# Designing an antibody against a DUF3343 protein

An arginine near the end of a helix, with another in the loop just beyond, marks this site on a bacterial DUF3343 domain-containing protein. All structures and binding effects here are computed, not measured, and may be mistaken.

Target: MSALPPTHTLFLVPSANHAVQGEQALLRARIECRLLPVPRQVSSQCGVCLRVDWAERHRAGEVLGVAGTVVEGTHDIRMDGQQ

Starting antibody Fv: VH: EVQLVQSGPELKKPGASVKVSCKASGYTFTNYGINWVRQAPGQGLEWMGWILANTGEPTYADDFKGRFVFSLDTSVSTAYLQISSLKAEDTAVYYCERVSKYSNWGQGTLVTVSS VL: DIQVTQSPSSLSASVGDRVTITCITSTDVRDNLNWYQQKPGKVPKLLISGAIRLQPGVPSRFSGSGSGTDFTLTISSLQPEDVATYYCLQQKPVPETFGQGTKVEIK

The two are predicted to dock like this:
């Protein structure tokens, strides 16, 4: 038996400025993304992240790396698409 | 349906200015960037630069730094291209494109510069 | 600045022929290359992003391949509606660069 696959990947970033810079890089690369508060299921602490479709996670990580966006952590999660 | 509707054709004299508009609909304007692309008559496509709608921060290709200015009015979901000190070689069709996974293009605006 | 050289500049082929258009960049752009189609008198249309990813509604006879510096657009069986000029675009860094285009015609 197998667990359901994740639906999204979150890139945790140090600040709102990093999130905006990373969002710009992802949009430039035509990767659909959203800037949103870190979901409680990932952390109880406040923060912001960049969410992409799980299928895009490797490409998104490379784009952020090339752009110099500081990524503090990544989390694969399952969401119902409401955000 | 995503649509980008550009302003109509312009006939200008050298030295004048022109402002091309690109009105977006069918999506959240501030979630995407807008490319500007030029095509002179009988020529290929040239990337002029882009503007990110949430910050208004433009980026220009080297050949378009100076007389070409990108701007936005987010209250009416519209991007603008302004060209000052027009030259005959500015004669072209100017396109706006929404930068997204699915790409959407305006219909183009012919700017003709002749004496 | 990254140079993009597209070849051939034009070609003429029969309906049903396999057509190949190449795009070579002066620097490694990994998979950051798009292909556009512009039919006569029409606006450009994105066909392929990320070197290989077909846009929705693009016929399966179109395919993209390559990475790094050498990229190919292939039309496996040319159709009359494929008469157009095709452009590649590199977007690894800003500024982005279009190839000069390839005009495809039917014999």
């Amino acid at each position: 038996m197998s667990a359901l696959p994740p639906t999204h990947t979150l890139f945790l970033v140090p600040s709102a400025n990093h999130a905006v810079q990373g969002e710009q890089a992802l949009l430039r690369a035509r990767i659909e993304c959203r800037l949103l508060p870190v979901p409680r299921q990932v952390s109880s602490q406040c923060g912001v992240c960049l969410r992409v479709d799980w299928a895009e996670r490797h490409r998104a990580g490379e784009v952020l790396g090339v752009a110099g966006t500081v990524v503090e952590g990544t989390h694969d999660i399952r969401m119902d698409g409401q955000q | 349906e995503v649509q980008l509707v550009q302003s109509g054709p312009e006939l200008k004299k050298p030295g004048a200015s022109v402002k091309v508009s690109c009105k977006a609909s069918g999506y959240t304007f501030t979630n995407y960037g807008i490319n500007w692309v030029r095509q002179a008559p009988g020529q290929g496509l040239e990337w002029m630069g882009w503007i990110l709608a949430n910050t208004g921060e433009p980026t220009y290709a080297d050949d378009f730094k100076g007389r070409f200015v990108f701007s936005l009015d987010t209250s009416v979901s519209t991007a603008y291209l302004q060209i000052s000190s027009l030259k005959a070689e500015d004669t072209a069709v100017y396109y706006c494109e929404r930068v997204s996974k699915y790409s959407n293009w305006g219909q183009g605006t012919l700017v003709t510069v002749s004496s | 600045d990254i140079q993009v050289t597209q070849s051939p500049s034009s070609l003429s082929a029969s309906v049903g022929d396999r057509v190949t258009i190449t795009c070579i960049t002066s620097t490694d752009v990994r998979d950051n290359l798009n292909w556009y189609q512009q039919k006569p008198g029409k606006v450009p249309k994105l066909l392929i992003s990320g070197a290989i990813r077909l846009q929705p509604g693009v016929p399966s006879r179109f395919s993209g391949s390559g990475s790094g510096t050498d990229f190919t657009l292939t039309i496996s069986s040319l159709q009359p509606e494929d008469v157009a000029t095709y452009y590649c675009l590199q977007q690894k860094p800003v500024p982005e660069t279009f190839g000069q285009g390839t005009k495809v015609e039917i014999k």

H: and L: mark heavy- and light-chain residues, numbered sequentially along each chain; unprefixed residues are the target's. Initially, the helix's Arg28 forms a salt bridge with L:Glu96, and the loop's Arg30 with H:Glu97. Each variant is made from and compared with the reference, the best design so far.

## H:p.Thr55Ile/H:p.Ser100Ile/L:p.Glu96Phe

What do these hydrophobic replacements do? Predicted affinity falls sharply. No reliable pose emerges, though removing L:Glu96's charge beside Arg28 is a plausible contributor.

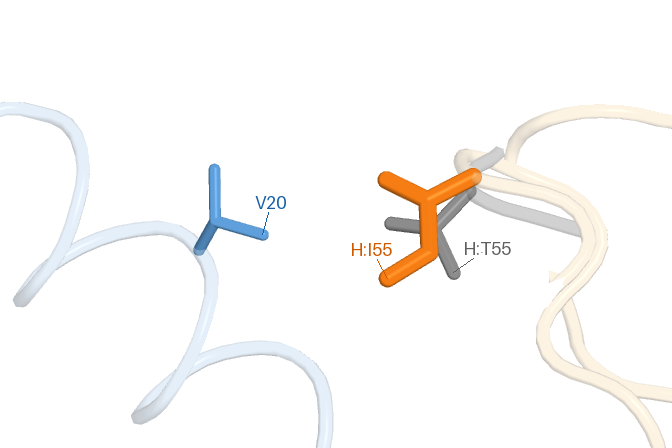
H:p.Thr55Ile near Val20, overlaid on the reference pose, with the old side chain gray, the new orange and target residues blue. These views use one predicted model apiece and draw its polar contacts as dashes; the text goes by what most predictions agree on, which may be fewer bonds.

## L:p.Gly50Pro/L:p.Lys92Leu

How do proline in CDR-L2 and leucine in CDR-L3 fare? The calculation favors them, making this the reference. Neither old residue has a steady contact, whereas L:Pro50 rests against Arg59 and L:Leu92 against Arg28 and Ala29. L:Asp31 also gains a salt bridge to Arg59.

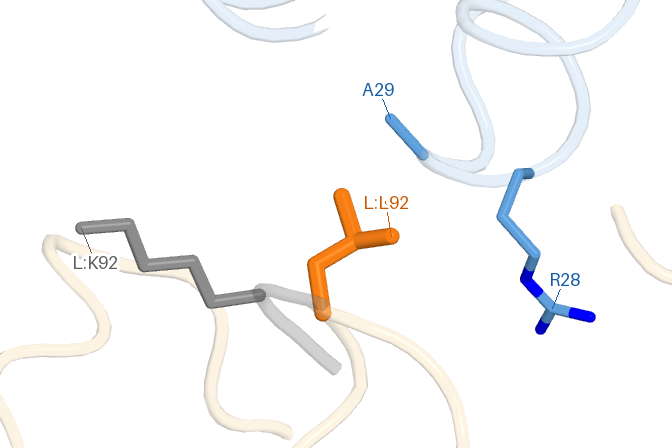
L:p.Lys92Leu beside Arg28 and Ala29.

## H:p.Asn31Trp/H:p.Val99Asp

What about bulk in CDR-H1 and an acid in CDR-H3? Much weaker binding is predicted, with no dependable pose. H:Val99 lies against Arg30 in the reference, so burying a charge there may be costly, but either mutation could be responsible.

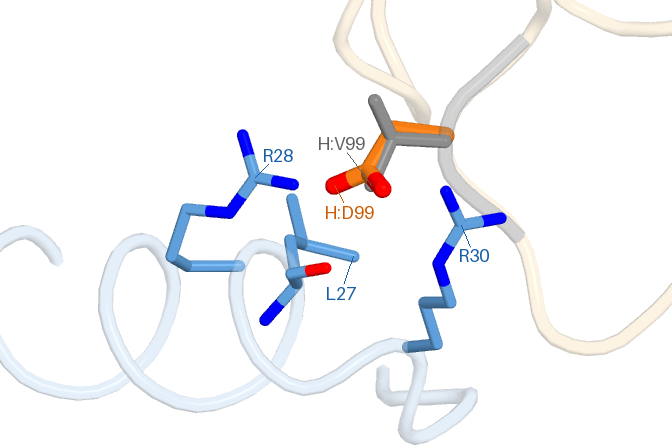
H:p.Val99Asp overlaid on the reference pose, near Leu27, Arg28 and Arg30.

## H:p.Leu52Asn/L:p.Val94Glu

Do polar groups suit these CDR-H2 and CDR-L3 positions? The modelled interface deteriorates. L:Glu94 replaces packing against Arg28 with a salt bridge, but H:Asn52 only grazes Gln24, where leucine packs, and H:Asn54 loses its hydrogen bond to Glu23.

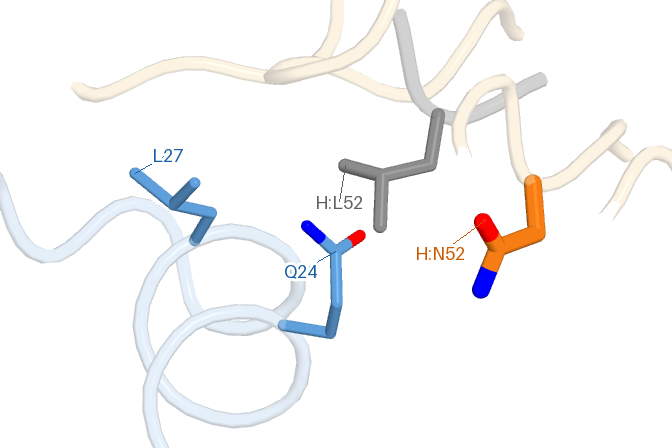
H:p.Leu52Asn near Gln24 and Leu27.

## H:p.Leu52Asn/H:p.Asn54Arg/L:p.Pro93Tyr

How does the same asparagine fare in different company? Predicted affinity rises, and all three mutations are kept. H:Arg54 turns the hydrogen bond with Glu23 into a salt bridge, and L:Tyr93 reaches Val66, which proline does not. These probably matter more than H:Asn52, whose contact is marginal.

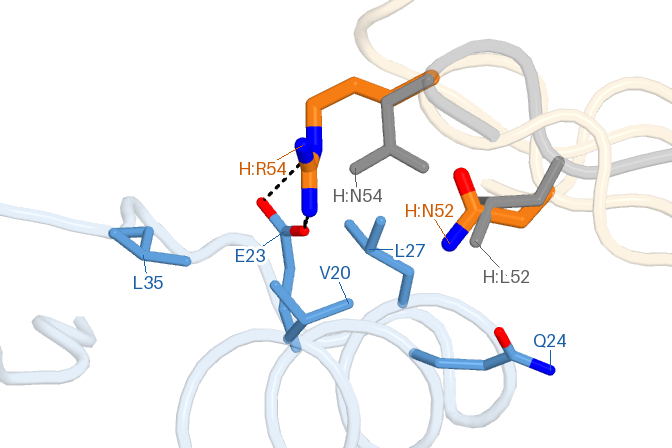
H:p.Leu52Asn/H:p.Asn54Arg near Glu23, Gln24 and Leu27.

## H:p.Trp50Glu/H:p.Thr59Gln

What follows from glutamate and glutamine in CDR-H2? The calculation strongly disfavors them. H:Glu50 pairs with Arg28 but gives up tryptophan's coverage of Gln24 and Leu27, while L:Glu96 loses its own bridge to Arg28. Position H:59 hardly touches the target either way.

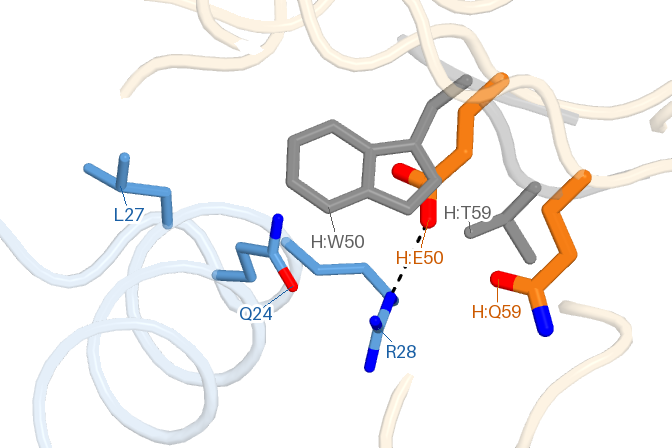
H:p.Trp50Glu/H:p.Thr59Gln beside Gln24, Leu27 and Arg28.

## L:p.Asn32Phe

Does an aromatic ring suit CDR-L1? This variant is predicted to bind more tightly and becomes the reference. L:Phe32 gives up a hydrogen bond to Arg59 but still lies against it, and adds Ala29, Ile31 and Val63. Covering this nonpolar patch likely explains the gain.

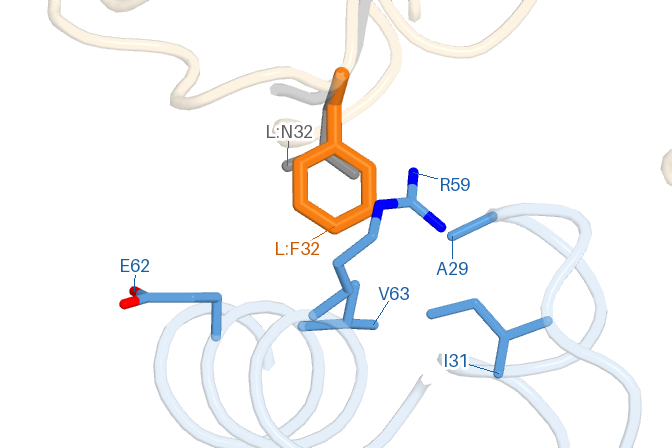
L:p.Asn32Phe among Ala29, Ile31, Arg59 and Val63.

## H:p.Glu57Tyr/H:p.Arg98Gln/L:p.Tyr93Phe

What comes of changing three loops together? Predicted affinity holds level, and the reference stays. L:Phe93 retains the Val66 contact, suggesting the hydroxyl is dispensable. H:Tyr57 touches Gln24 less than glutamate does, and H:98 only brushes Arg30 with either residue.

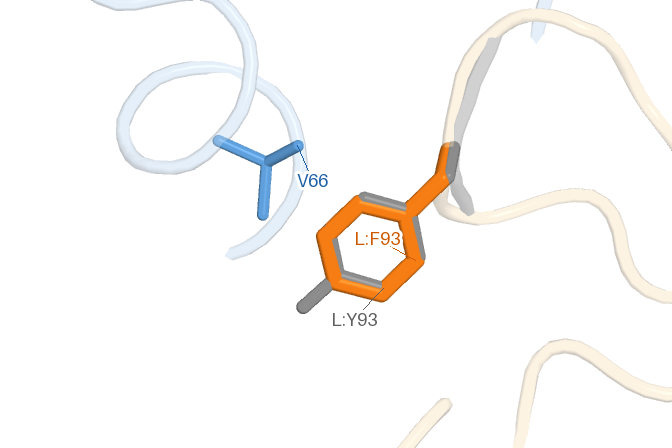
L:p.Tyr93Phe beside Val66.

## H:p.Asn31Arg/L:p.Gln91Asp

How do new charges in CDR-H1 and CDR-L3 fare? The modelled interface improves, and both carry forward. L:Asp91 keeps a backbone hydrogen bond to Arg28 and trades packing for a salt bridge with Arg30, which L:Glu96 now also reaches. These acids seem the likelier cause, since H:Arg31 sits near the like-charged Arg34.

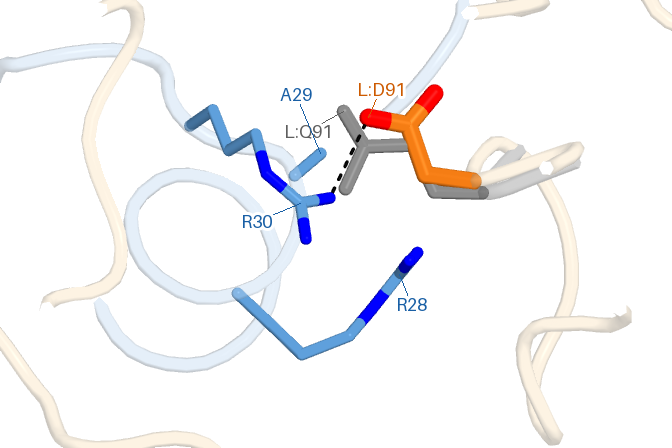
L:p.Gln91Asp beside Arg28, Ala29 and Arg30.

## H:p.Tyr32His/L:p.Glu96Leu

What do histidine and leucine do in those same loops? Predicted affinity falls. H:His32 loses tyrosine's hydrogen bond and packing with Glu32. L:Leu96 still touches Arg28 but cannot pair with its charge or that of Arg30.

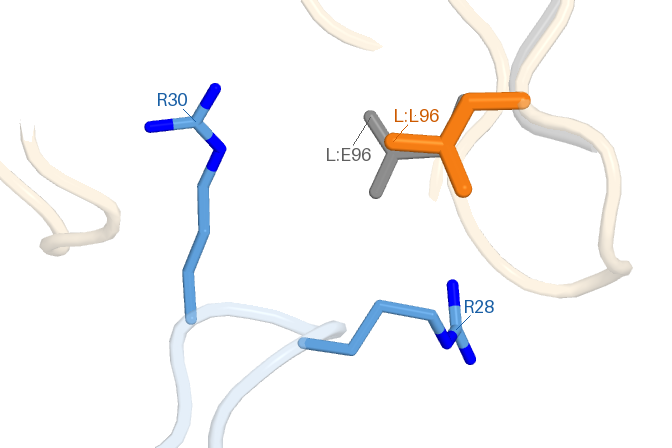
L:p.Glu96Leu near Arg28 and Arg30.

## H:p.Ser100Thr/L:p.Leu92Glu

And threonine in CDR-H3 with another CDR-L3 acid? The pair is heavily disfavored by the calculation. H:Thr100 gains a backbone hydrogen bond to Arg30, but L:Glu92 loses leucine's contacts with Val63 and Val66, a surface probably ill suited to charge.

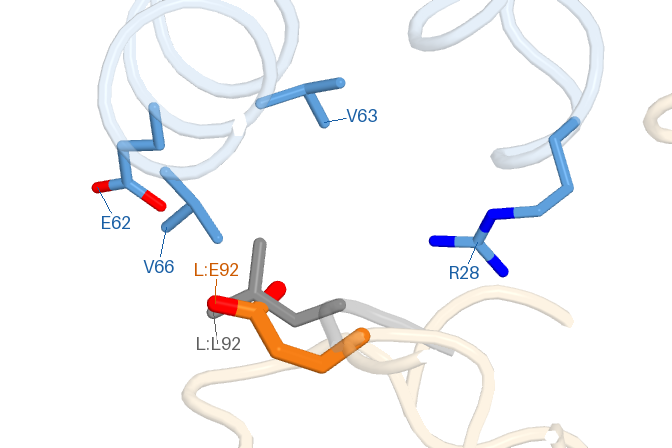
L:p.Leu92Glu near Arg28, Glu62, Val63 and Val66.

## L:p.Leu92Phe/L:p.Glu96Ile

What if CDR-L3 becomes more hydrophobic? The variant is predicted to bind more weakly. L:Phe92 keeps leucine's contacts and adds Glu62, so suspicion falls on L:Ile96, which forfeits the salt bridges to Arg28 and Arg30.

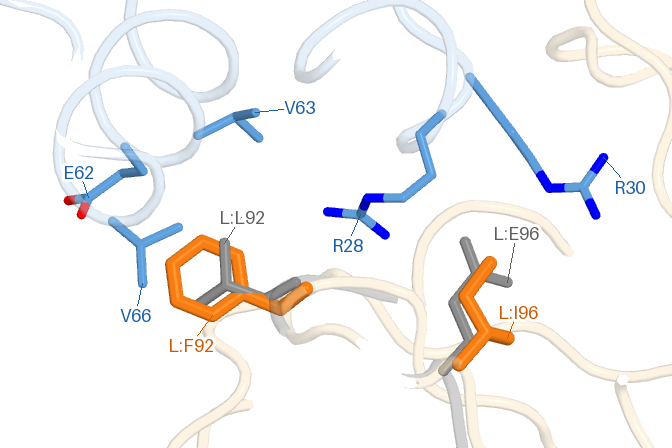
L:p.Leu92Phe/L:p.Glu96Ile near Arg28, Arg30, Val63 and Val66.

## H:p.Trp50Phe

Does ring size matter at this CDR-H2 position? Predicted affinity barely moves, and tryptophan stays. H:Phe50 covers Gln24, Leu27 and Arg28 as tryptophan does, so a smaller aromatic face appears sufficient.

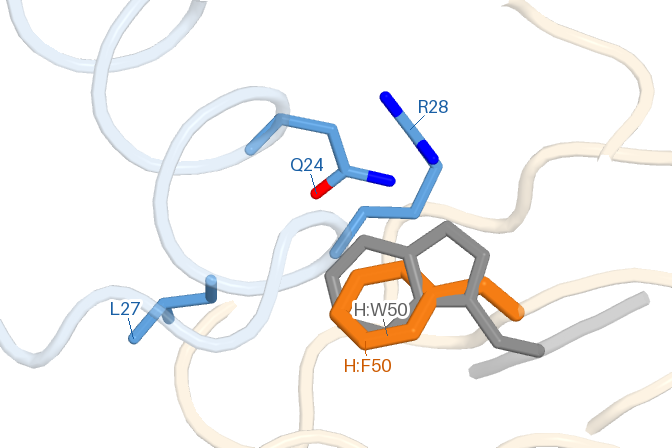
H:p.Trp50Phe beside Gln24, Leu27 and Arg28.

## L:p.Phe32Leu/L:p.Val94Glu

How does leucine in CDR-L1 combine with glutamate in CDR-L3? The calculation disfavors the combination. L:Leu32 keeps Arg59 but falls short of Glu62 and Val63. The new salt bridge from L:Glu94 to Arg28 apparently fails to compensate.

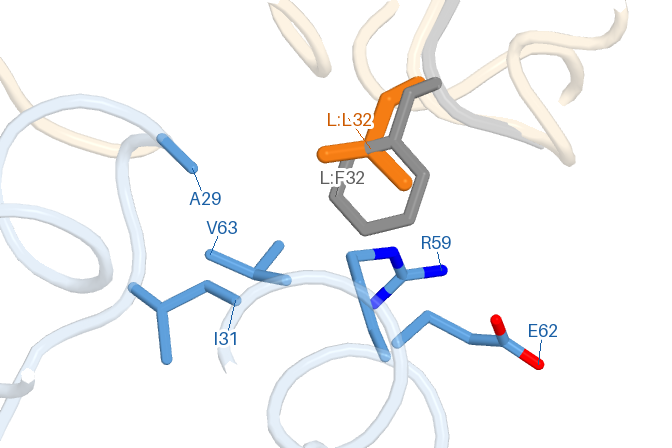
L:p.Phe32Leu near Arg59, Glu62 and Val63.

## L:p.Asp31Asn/L:p.Leu92Phe

What happens with an amide in CDR-L1 and a ring in CDR-L3? Predicted binding is essentially unchanged, so neither is kept. L:Asn31 holds Arg59 by a hydrogen bond instead of a salt bridge, and L:Phe92 still covers Val63 and Val66. Both look tolerated, although opposing effects could cancel.

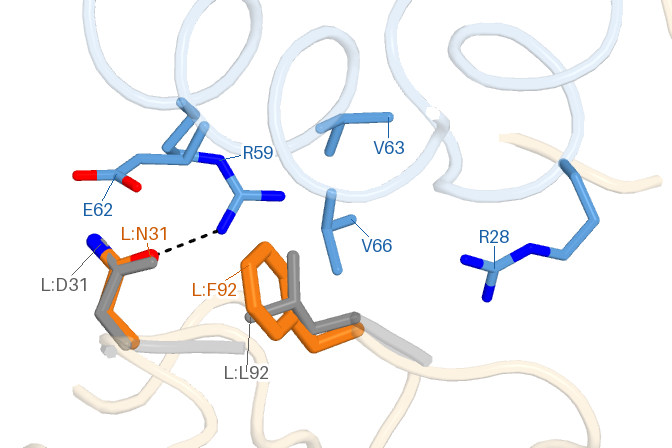
L:p.Asp31Asn/L:p.Leu92Phe near Arg59, Glu62, Val63 and Val66.

## L:p.Phe32Asn/L:p.Leu92Gly

What do smaller residues do in these loops? Predicted affinity falls steeply. L:Asn32 offers only a hydrogen bond to Arg59, and L:Gly92 makes no lasting contact, so neither covers Val63 any longer. The salt bridge from L:Arg30 to Glu62 also disappears.

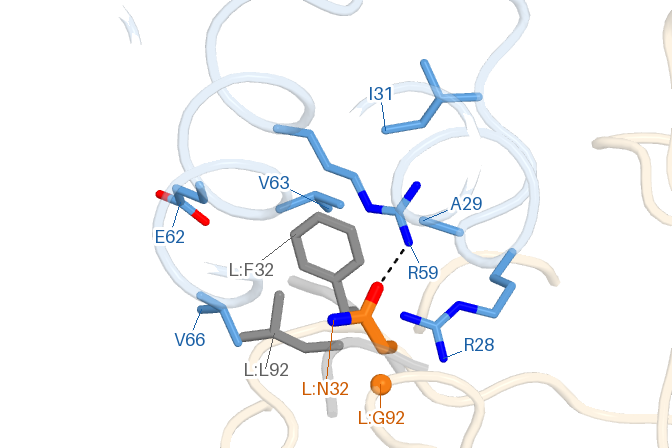
L:p.Phe32Asn/L:p.Leu92Gly near Arg59, Glu62, Val63 and Val66.

## H:p.Asn52His/L:p.Asp31Leu

How do histidine in CDR-H2 and leucine in CDR-L1 fare? The modelled interface deteriorates. H:His52 exchanges the reference's hydrogen bond to Gln24 for packing. L:Leu31 loses Arg59 altogether, hinting that this position needs a polar group.

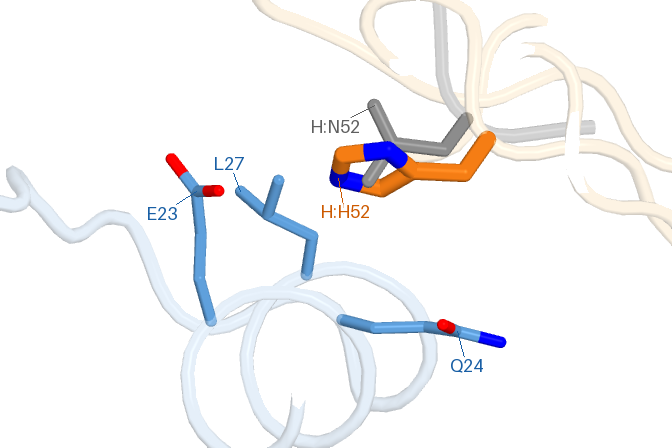
H:p.Asn52His near Glu23, Gln24 and Leu27.

## H:p.Asn52Leu/L:p.Phe32Tyr

What about restoring the CDR-H2 leucine and adding a CDR-L1 hydroxyl? Binding is predicted to be far weaker. H:Leu52 rests against Gln24 without hydrogen bonding, while L:Tyr32 keeps the ring's contacts and hydrogen bonds to Glu62. Nearby, L:Asp31 approaches the like-charged Glu62 and L:Leu92 loses Val63, but these shifts do not fully explain so large a drop.

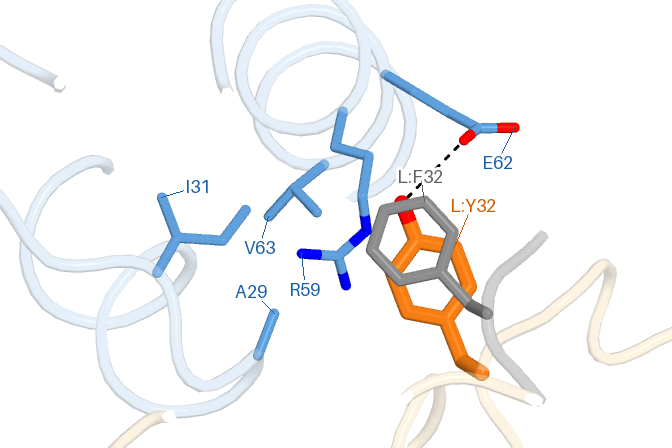
L:p.Phe32Tyr near Arg59, Glu62 and Val63.

## What this target wants

The best design is the reference set by H:p.Asn31Arg/L:p.Gln91Asp, which also carries H:p.Leu52Asn/H:p.Asn54Arg and L:p.Asn32Phe/L:p.Gly50Pro/L:p.Lys92Leu/L:p.Pro93Tyr. It has a confidently modelled interface and is predicted to bind far more tightly than the start.

Final sequence: VH: EVQLVQSGPELKKPGASVKVSCKASGYTFTRYGINWVRQAPGQGLEWMGWINARTGEPTYADDFKGRFVFSLDTSVSTAYLQISSLKAEDTAVYYCERVSKYSNWGQGTLVTVSS VL: DIQVTQSPSSLSASVGDRVTITCITSTDVRDFLNWYQQKPGKVPKLLISPAIRLQPGVPSRFSGSGSGTDFTLTISSLQPEDVATYYCLQDLYVPETFGQGTKVEIK

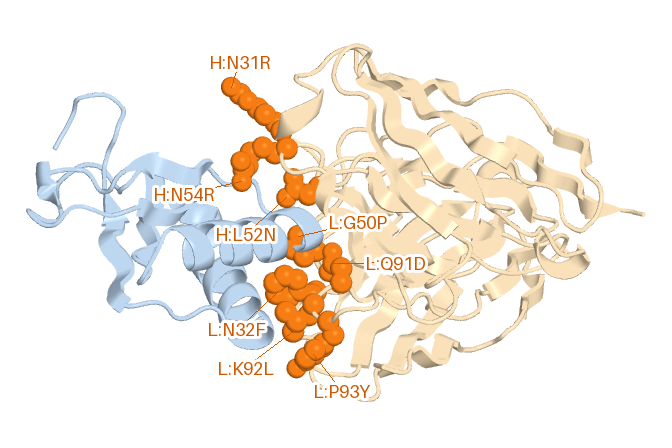
The final complex, target pale blue and binder pale orange, with side chains that differ from the start as orange spheres.

The predictions favor acids at L:91, L:96 and H:97 around Arg28 and Arg30. Along the helix leading to those arginines, they favor tryptophan or phenylalanine at H:50 and arginine at H:54, opposite Glu23. H:Tyr32 holds Glu32 in the loop.

The helix bearing Val63 and Val66 appears to want nonpolar cover: phenylalanine at L:32, leucine or phenylalanine at L:92, and an aromatic ring at L:93. Its charged residues take polar partners, with aspartate or asparagine at L:31 for Arg59, and L:Arg30 for Glu62.

The calculation disfavors variants that make L:96 hydrophobic, put glycine or glutamate at L:92, replace L:Phe32, or add acids at H:50, H:99 or L:94. Those mutations all come with others, so individual blame is uncertain, but a new salt bridge to Arg28 seems a poor trade for established packing.